Side-chain replacements in a minibinder against a DUF3601 protein

Target, a DUF3601 domain-containing protein from Bacillales: MHEQVVNRQPITHIEQKIGAIEKHTEQYKTDMMLYRDRIDIDGDSYPIAEVFDISYRYKENEVGFLYLHTSHGVRSYYITENPESFISSFREVEQK

Starting binder, 63 residues: MEEFVELHIEKLEKLAKKVPDKKVSKIFEIFKKNAYIDNMEEFVDYYIGVEEIFKRKLKELNQ

Backbone model:
């Protein structure tokens, strides 16, 4: 049906764990998936019509931010890879 | 801190008023609701992102 992924953006998750000895930080990634009709991330699904725009701040070798501006509010995500390809694909899909 | 945030809200408001677009209005209202972020770097990142959206929308209107 709408199974073909148009593009994907790795989303970095940063968790602080407090252990018996010290606190430490764990990082792992999931994919934000762009389809022609929606964006899926972390079990959430955003129809394209409900995503007004995507903005970001990213510098190489730093943890950046990506913001989904939706009709229900802003959603923010950590990123460690340049999202411009993903955003370009979103803008192409949005024009439909 | 609050003065800094409020100054930036005013700057975005002026820019948003130049763009008669429902999405711009909605993004600005959401920004105002979420602007008082404890982390100043995160606030600046959020502000810049919204500013770029409004500038892009304004440029599209002038085409």
């Amino acid at each position: 049906m709408h199974e073909q992924v148009v593009n994907r953006q790795p989303i970095t998750h940063i968790e602080q764990k407090i252990g018996a000895i010290e606190k430490h930080t764990e990082q792992y990634k999931t994919d934000m998936m762009l389809y022609r009709d929606r964006i899926d991330i972390d079990g959430d699904s955003y129809p394209i019509a409900e995503v007004f725009d995507i903005s970001y701040r990213y510098k190489e070798n730093e943890v950046g931010f990506l913001y989904l501006h939706t009709s229900h509010g802003v959603r923010s995500y950590y990123i460690t890879e340049n999202p411009e390809s993903f955003i370009s694909s979103f803008r192409e899909v949005e024009q439909k | 801190m609050e003065e800094f945030v409020e100054l930036h809200i005013e700057k975005l408001e002026k820019l948003a008023k130049k763009v008669p677009d429902k999405k711009v209005s909605k993004i600005f209202e959401i920004f105002k609701k979420n602007a008082y972020i404890d982390n100043m770097e995160e606030f600046v990142d959020y502000y810049i992102g919204v500013e770029e959206i409004f500038k892009r929308k304004l440029k599209e209107l002038n085409q």

The site lay mainly on the target's strands, including F52, D53, R57, H69 and V74, with the S71 to G73 loop and the helical residues R91 and E94 alongside. The binder met it with its second and third helices. Nothing was measured experimentally: every structure and binding effect here was a computational prediction.

The first candidate was N34Q+I53V. Binder N34, in helix 2, grazed target V74, while binder I53, in helix 3, rested against target D53 and H69. The variant was predicted to perform better than the starting design and became the current lead. Binder Q34 lay against target G73 and hydrogen-bonded to the backbone of target V74, and V53 kept the isoleucine's partners. Binder D45 traded its salt bridge to target R57 for hydrogen bonds to target Y67 and S76. Glutamine's longer reach may have helped, but neither replacement was tested alone.

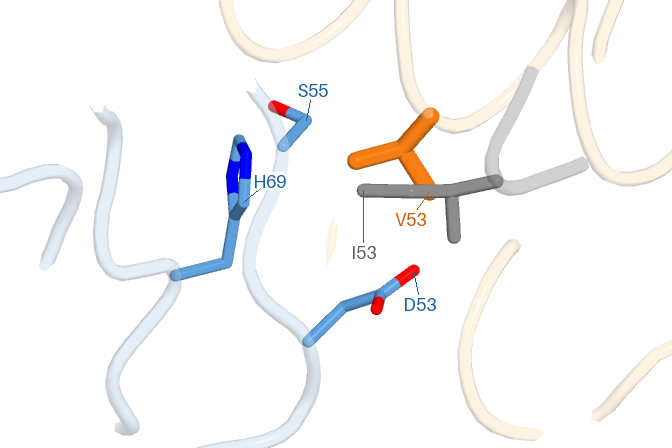
Binder I53V beside target D53, S55 and H69, with the old side chain in gray, the new one in orange and target residues in blue. Here and below, any dashes link polar atoms that lie close in one sampled model; a bond that most other predictions lack is treated as absent in the text.

K23F+I30V changed helix 2, where K23 touched target F52 and formed a salt bridge with target E94, and I30 touched target F52 and S71. The modelling suggested that the pair left affinity far lower. No reliable binding arrangement emerged. Phenylalanine cannot pair with a glutamate's charge, a plausible cost, though the valine's share was unknown.

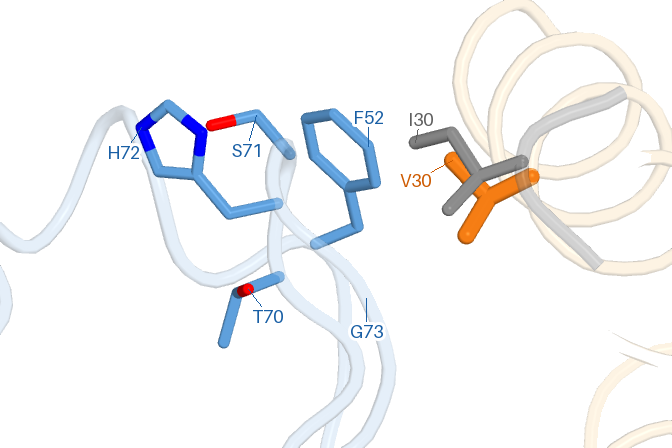
Binder I30V with target F52 and T70 to G73.

I27A shortened a helix 2 side chain that sat against target F52 and H69. Compared with the current lead, this binder showed a large loss of predicted affinity. It could not be placed on the target with confidence. A lone methyl group was probably too small to bridge the two aromatic rings.

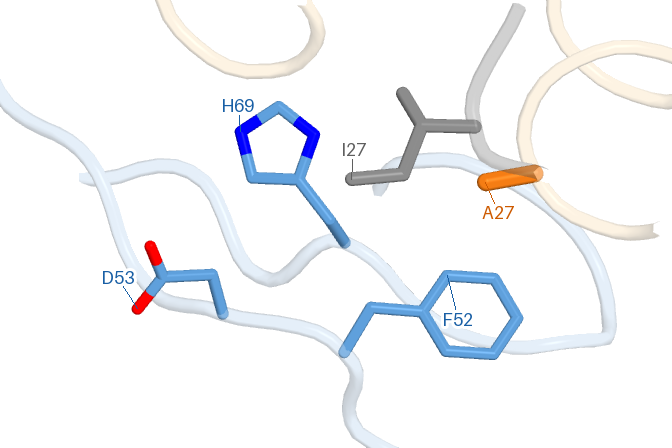
Binder I27A with target F52, D53 and H69.

R56Y replaced a helix 3 arginine that formed a salt bridge with target D53 while lying near the like-charged target R91. The complex was computed to bind less tightly than the current lead. Its geometry was uncertain, but losing a positive charge near the aspartate may have outweighed any relief from repulsion.

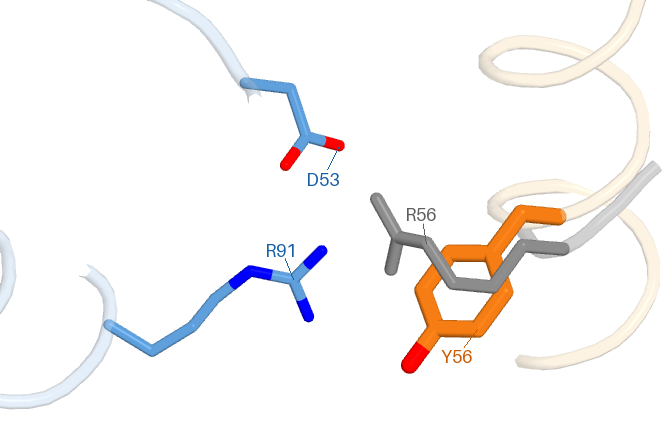
Binder R56Y with target D53 and R91.

Q34V+Y46M altered both binder Q34, which touched target G73 and bonded to the backbone of target V74, and Y46 in helix 3, which leaned on that same valine. Carrying both, the binder was expected to attach less firmly. No dependable model of the complex resulted. Loss of the glutamine's hydrogen bond, the tyrosine's broad ring or both could have been responsible.

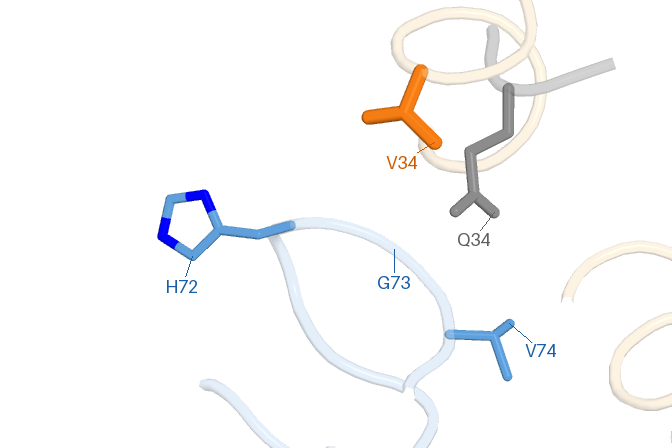
Binder Q34V with target H72, G73 and V74.

Y46R+G49H fell in helix 3, where Y46 contacted target V74 and the G49 backbone hydrogen-bonded to target S55 and H69. The predicted effect on binding was strongly detrimental, and the binder's position was unresolved. Glycine lets a helix approach a surface closely, so histidine may not have fitted. Placing arginine beside a nonpolar valine could also have contributed.

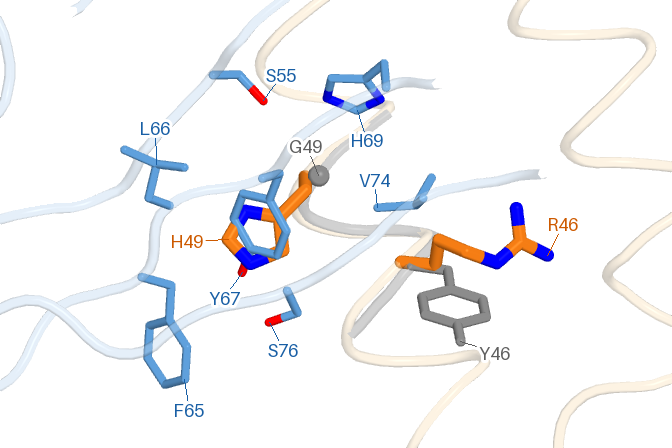
Binder Y46R+G49H, laid onto the earlier design's pose, with target S55, Y67, H69 and V74.

I27L exchanged the binder isoleucine lying on target F52 and H69 for its isomer. The variant was predicted to perform worse than the current lead. Leucine still reached both rings, but target H69 lost its hydrogen bond to the binder G49 backbone and its contact with binder V53. Moving the side chain's branch point apparently disturbed the fit around the histidine.

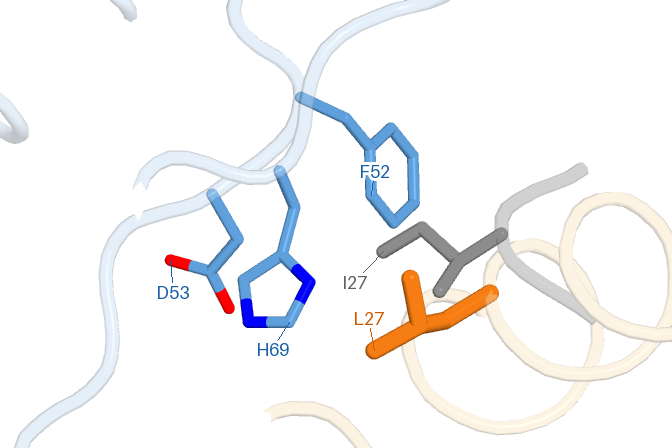
Binder I27L with target F52, D53 and H69.

K26V replaced a helix 2 lysine that lay against target F52. It appeared to leave computed affinity lower. Valine kept that contact, but binder I30 lost its own contact with the ring, and binder D45 lost its hydrogen bonds to target Y67 and S76. Lysine's flexible hydrocarbon stem may have suited the ring better than a short, branched group.

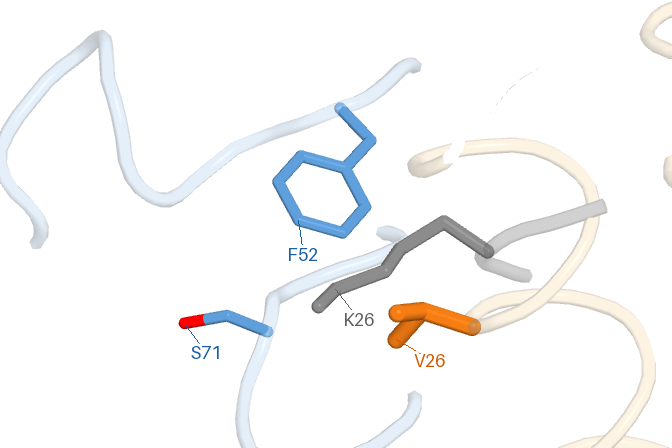
Binder K26V with target F52 and S71.

K26F put an aromatic ring in place of the same lysine on target F52. Relative to the current lead, the binder showed a loss of predicted affinity. The two rings touched, but binder I30 shifted from target F52 to G73, and hydrogen bonds to target S76 and H69 disappeared. Added hydrophobic bulk seemed to reseat the binder at the expense of other contacts.

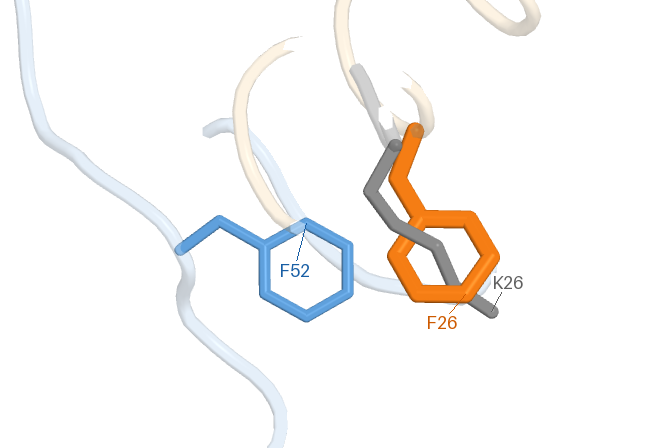
Binder K26F with target F52.

K26L+E52R changed that lysine on target F52 together with E52 in helix 3, which formed a salt bridge with target R57. The modelled complex bound less tightly than the current lead and had no well-defined arrangement. Setting arginine opposite arginine was probably unfavorable, although the earlier results at binder position 26 made leucine a suspect too.

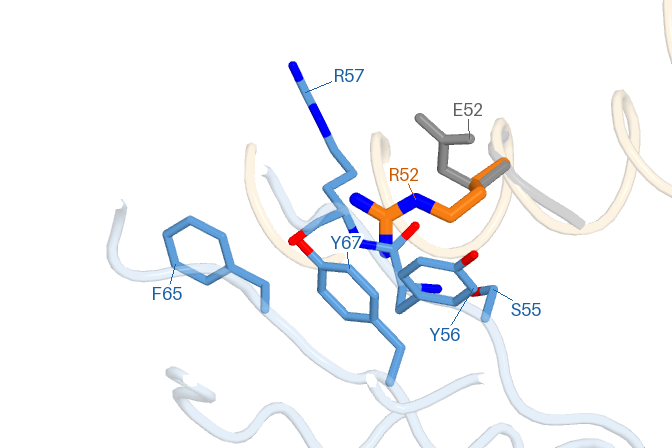
Binder E52R, laid onto the earlier design's pose, with target S55, Y56, R57 and Y67.

In K23R+V50L, the original lysine touched target F52 and paired with target E94, while the valine, in helix 3, only brushed target H69 and V74. With these replacements the binder was expected to attach less firmly. Its new contacts could not be assigned reliably. Since charge was preserved, arginine's shape or leucine's extra bulk was a likelier cause.

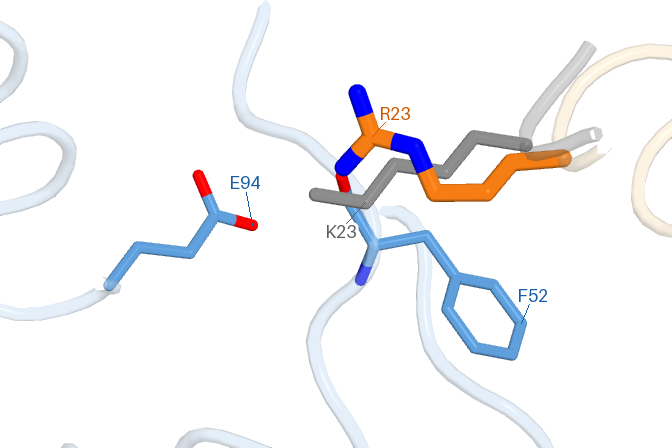
Binder K23R, laid onto the earlier design's pose, with target F52 and E94.

I30A trimmed the helix 2 residue resting on target F52 and S71. Its predicted effect on binding was favorable, and this candidate became the current lead. Alanine only skimmed target T70, S71 and G73, while binder Q34 gained a close contact with target V74. A smaller side chain may have let the helix settle more comfortably against the loop.

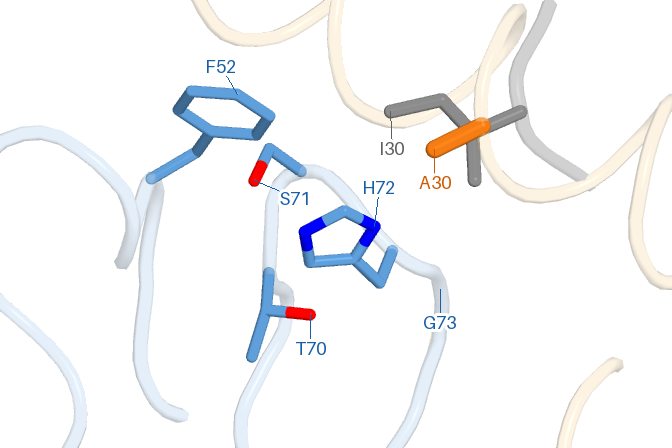
Binder I30A with target F52 and T70 to G73.

I27V removed one carbon from the binder side chain spanning target F52 and H69. The variant was predicted to perform far worse than the current lead, and no trustworthy placement was found. Taken with alanine and leucine, this suggested that the position needed both the length and the branching of isoleucine.

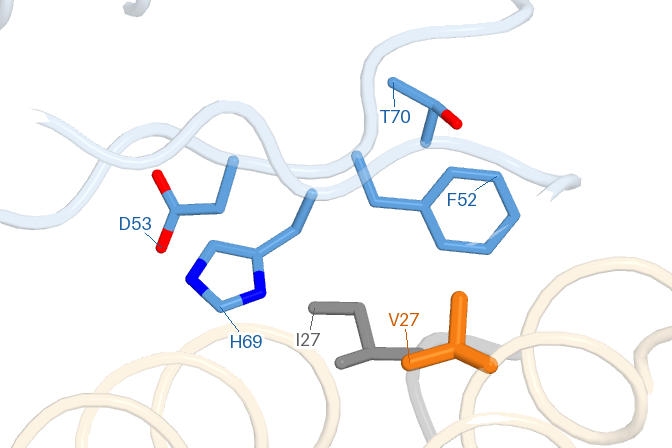
Binder I27V with target F52, D53, H69 and T70.

E52D shortened a binder glutamate that, in the current lead, made only glancing contact with target S55 and Y56. The calculation suggested that it left affinity higher, and it was carried forward. Binder D52 formed a salt bridge with target R57. The shorter, less flexible acid probably held its charge in a better place for that pairing.

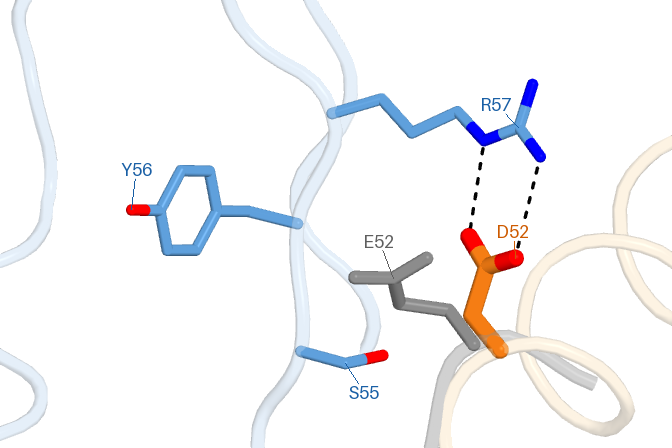
Binder E52D with target S55, Y56 and R57.

K23E+R56K involved two salt bridges: binder K23, lying on target F52, paired with target E94, and binder R56 paired with target D53. Compared with the current lead, the binder showed a large loss of predicted affinity. No convincing bound arrangement was obtained. Repulsion between the new glutamate and target E94 was a likely cause, though the two replacements were not separated.

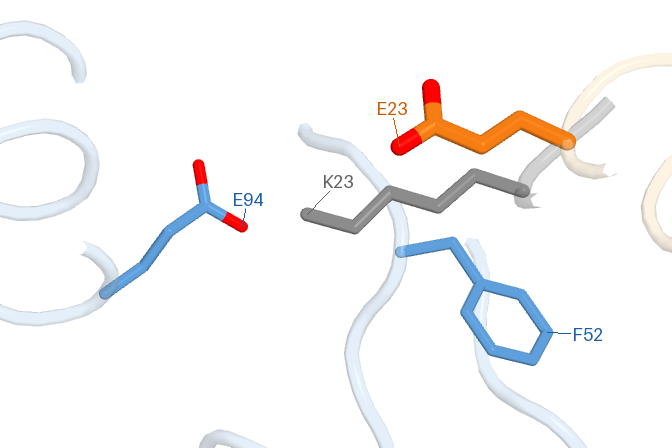
Binder K23E with target F52 and E94.

I27M+D45E changed the isoleucine on target F52 and H69, along with a helix 3 aspartate that touched target F65 and Y67 and hydrogen-bonded to target Y67 and S76. The complex was computed to bind less tightly than the current lead. Methionine retained both partners, while glutamate touched all three of the aspartate's but lost the hydrogen bond to target Y67. That loss or methionine's different shape might have explained the decline.

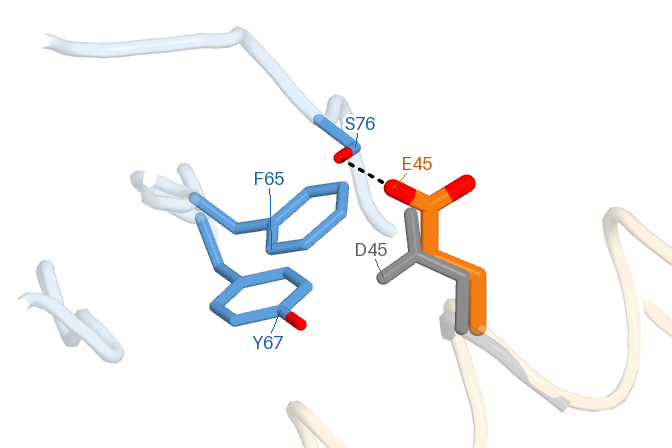
Binder D45E with target F65, Y67 and S76.

In Q34I+R56K, the original glutamine touched target G73 and V74 and bonded to the latter's backbone, and the arginine paired with target D53 near target R91. Carrying both replacements, the binder was expected to attach with about equal firmness, so the current lead stayed. Isoleucine kept only the contact with target G73, and lysine lost the salt bridge while remaining near target R91. Binder K33 gained a hydrogen bond to the target S71 backbone and binder V50 settled onto target V74, which may have compensated.

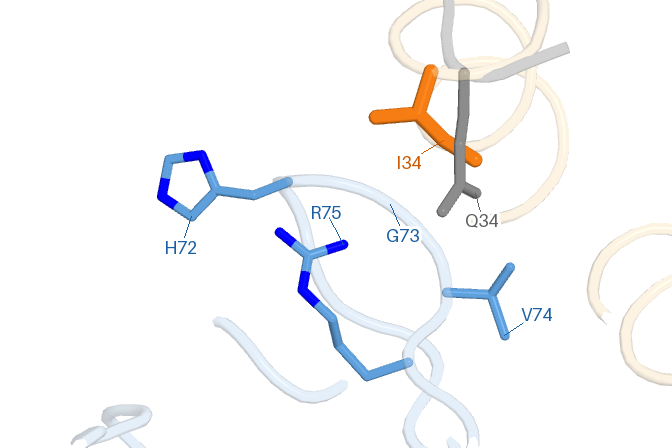
Binder Q34I with target H72, G73, V74 and R75.

S25K+G49A replaced a helix 2 serine with no consistent target contact and a helix 3 glycine that by then only grazed target S55, Y67 and H69. The predicted effect on binding was favorable, and both were kept. Binder K25 likewise found no lasting partner, whereas A49 rested on target Y67. Binder D45 regained its salt bridge to target R57, and binder Y46 took over its hydrogen bond to target S76. Alanine's methyl may have filled a gap too small for histidine, but either replacement could also have steadied its helix.

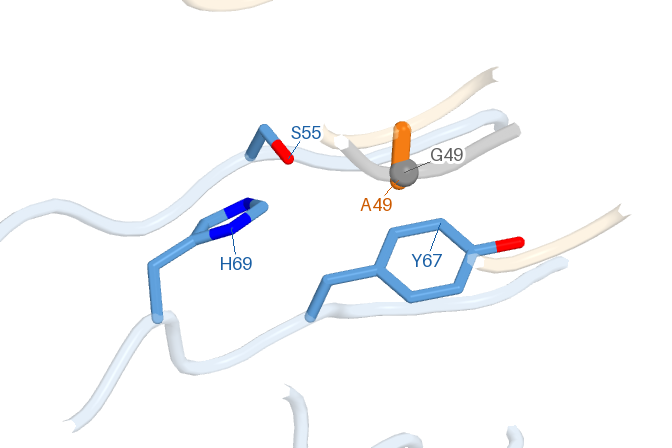
Binder G49A with target S55, Y67 and H69.

That candidate was the best overall. It carried S25K+I30A+N34Q+G49A+E52D+I53V and was predicted to bind far better than the starting design, with a confidently modelled interface.

Final binder: MEEFVELHIEKLEKLAKKVPDKKVKKIFEAFKKQAYIDNMEEFVDYYIAVEDVFKRKLKELNQ

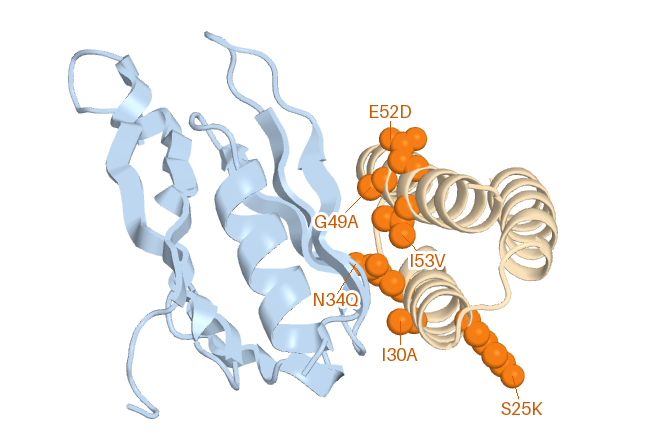
The whole final complex, with the target in pale blue, the binder in pale orange and side chains that differ from the start as orange spheres.

On binder helix 2, the predictions favored isoleucine at 27, fitted against target F52 and H69, and lysines at 23 and 26 lying on the same phenylalanine, the first also paired with target E94. Beside the target loop they favored a small alanine at binder position 30. Glutamine at 34 reached the target V74 backbone, although isoleucine was tolerated there alongside R56K.

On binder helix 3, they favored aspartate at 45 near target R57 and Y67, tyrosine at 46 over target V74 and S76, a small residue at 49 against target Y67, and valine at 53 on target D53 and H69. Evidence for those four, as for 23 and 34, came only from paired replacements. Single replacements supported a positive charge at 56 near target D53 and aspartate at 52, though the latter's salt bridge was not among the final model's contacts.

The changes to avoid, by these predictions, were shrinking or reshaping binder I27, putting hydrophobic residues at 26 or tyrosine at 56, and, less certainly, adding a bulky residue at 49 or reversing the charges facing target E94 and R57. Overall, the models favored close shape fit and complementary charge over added hydrophobic bulk.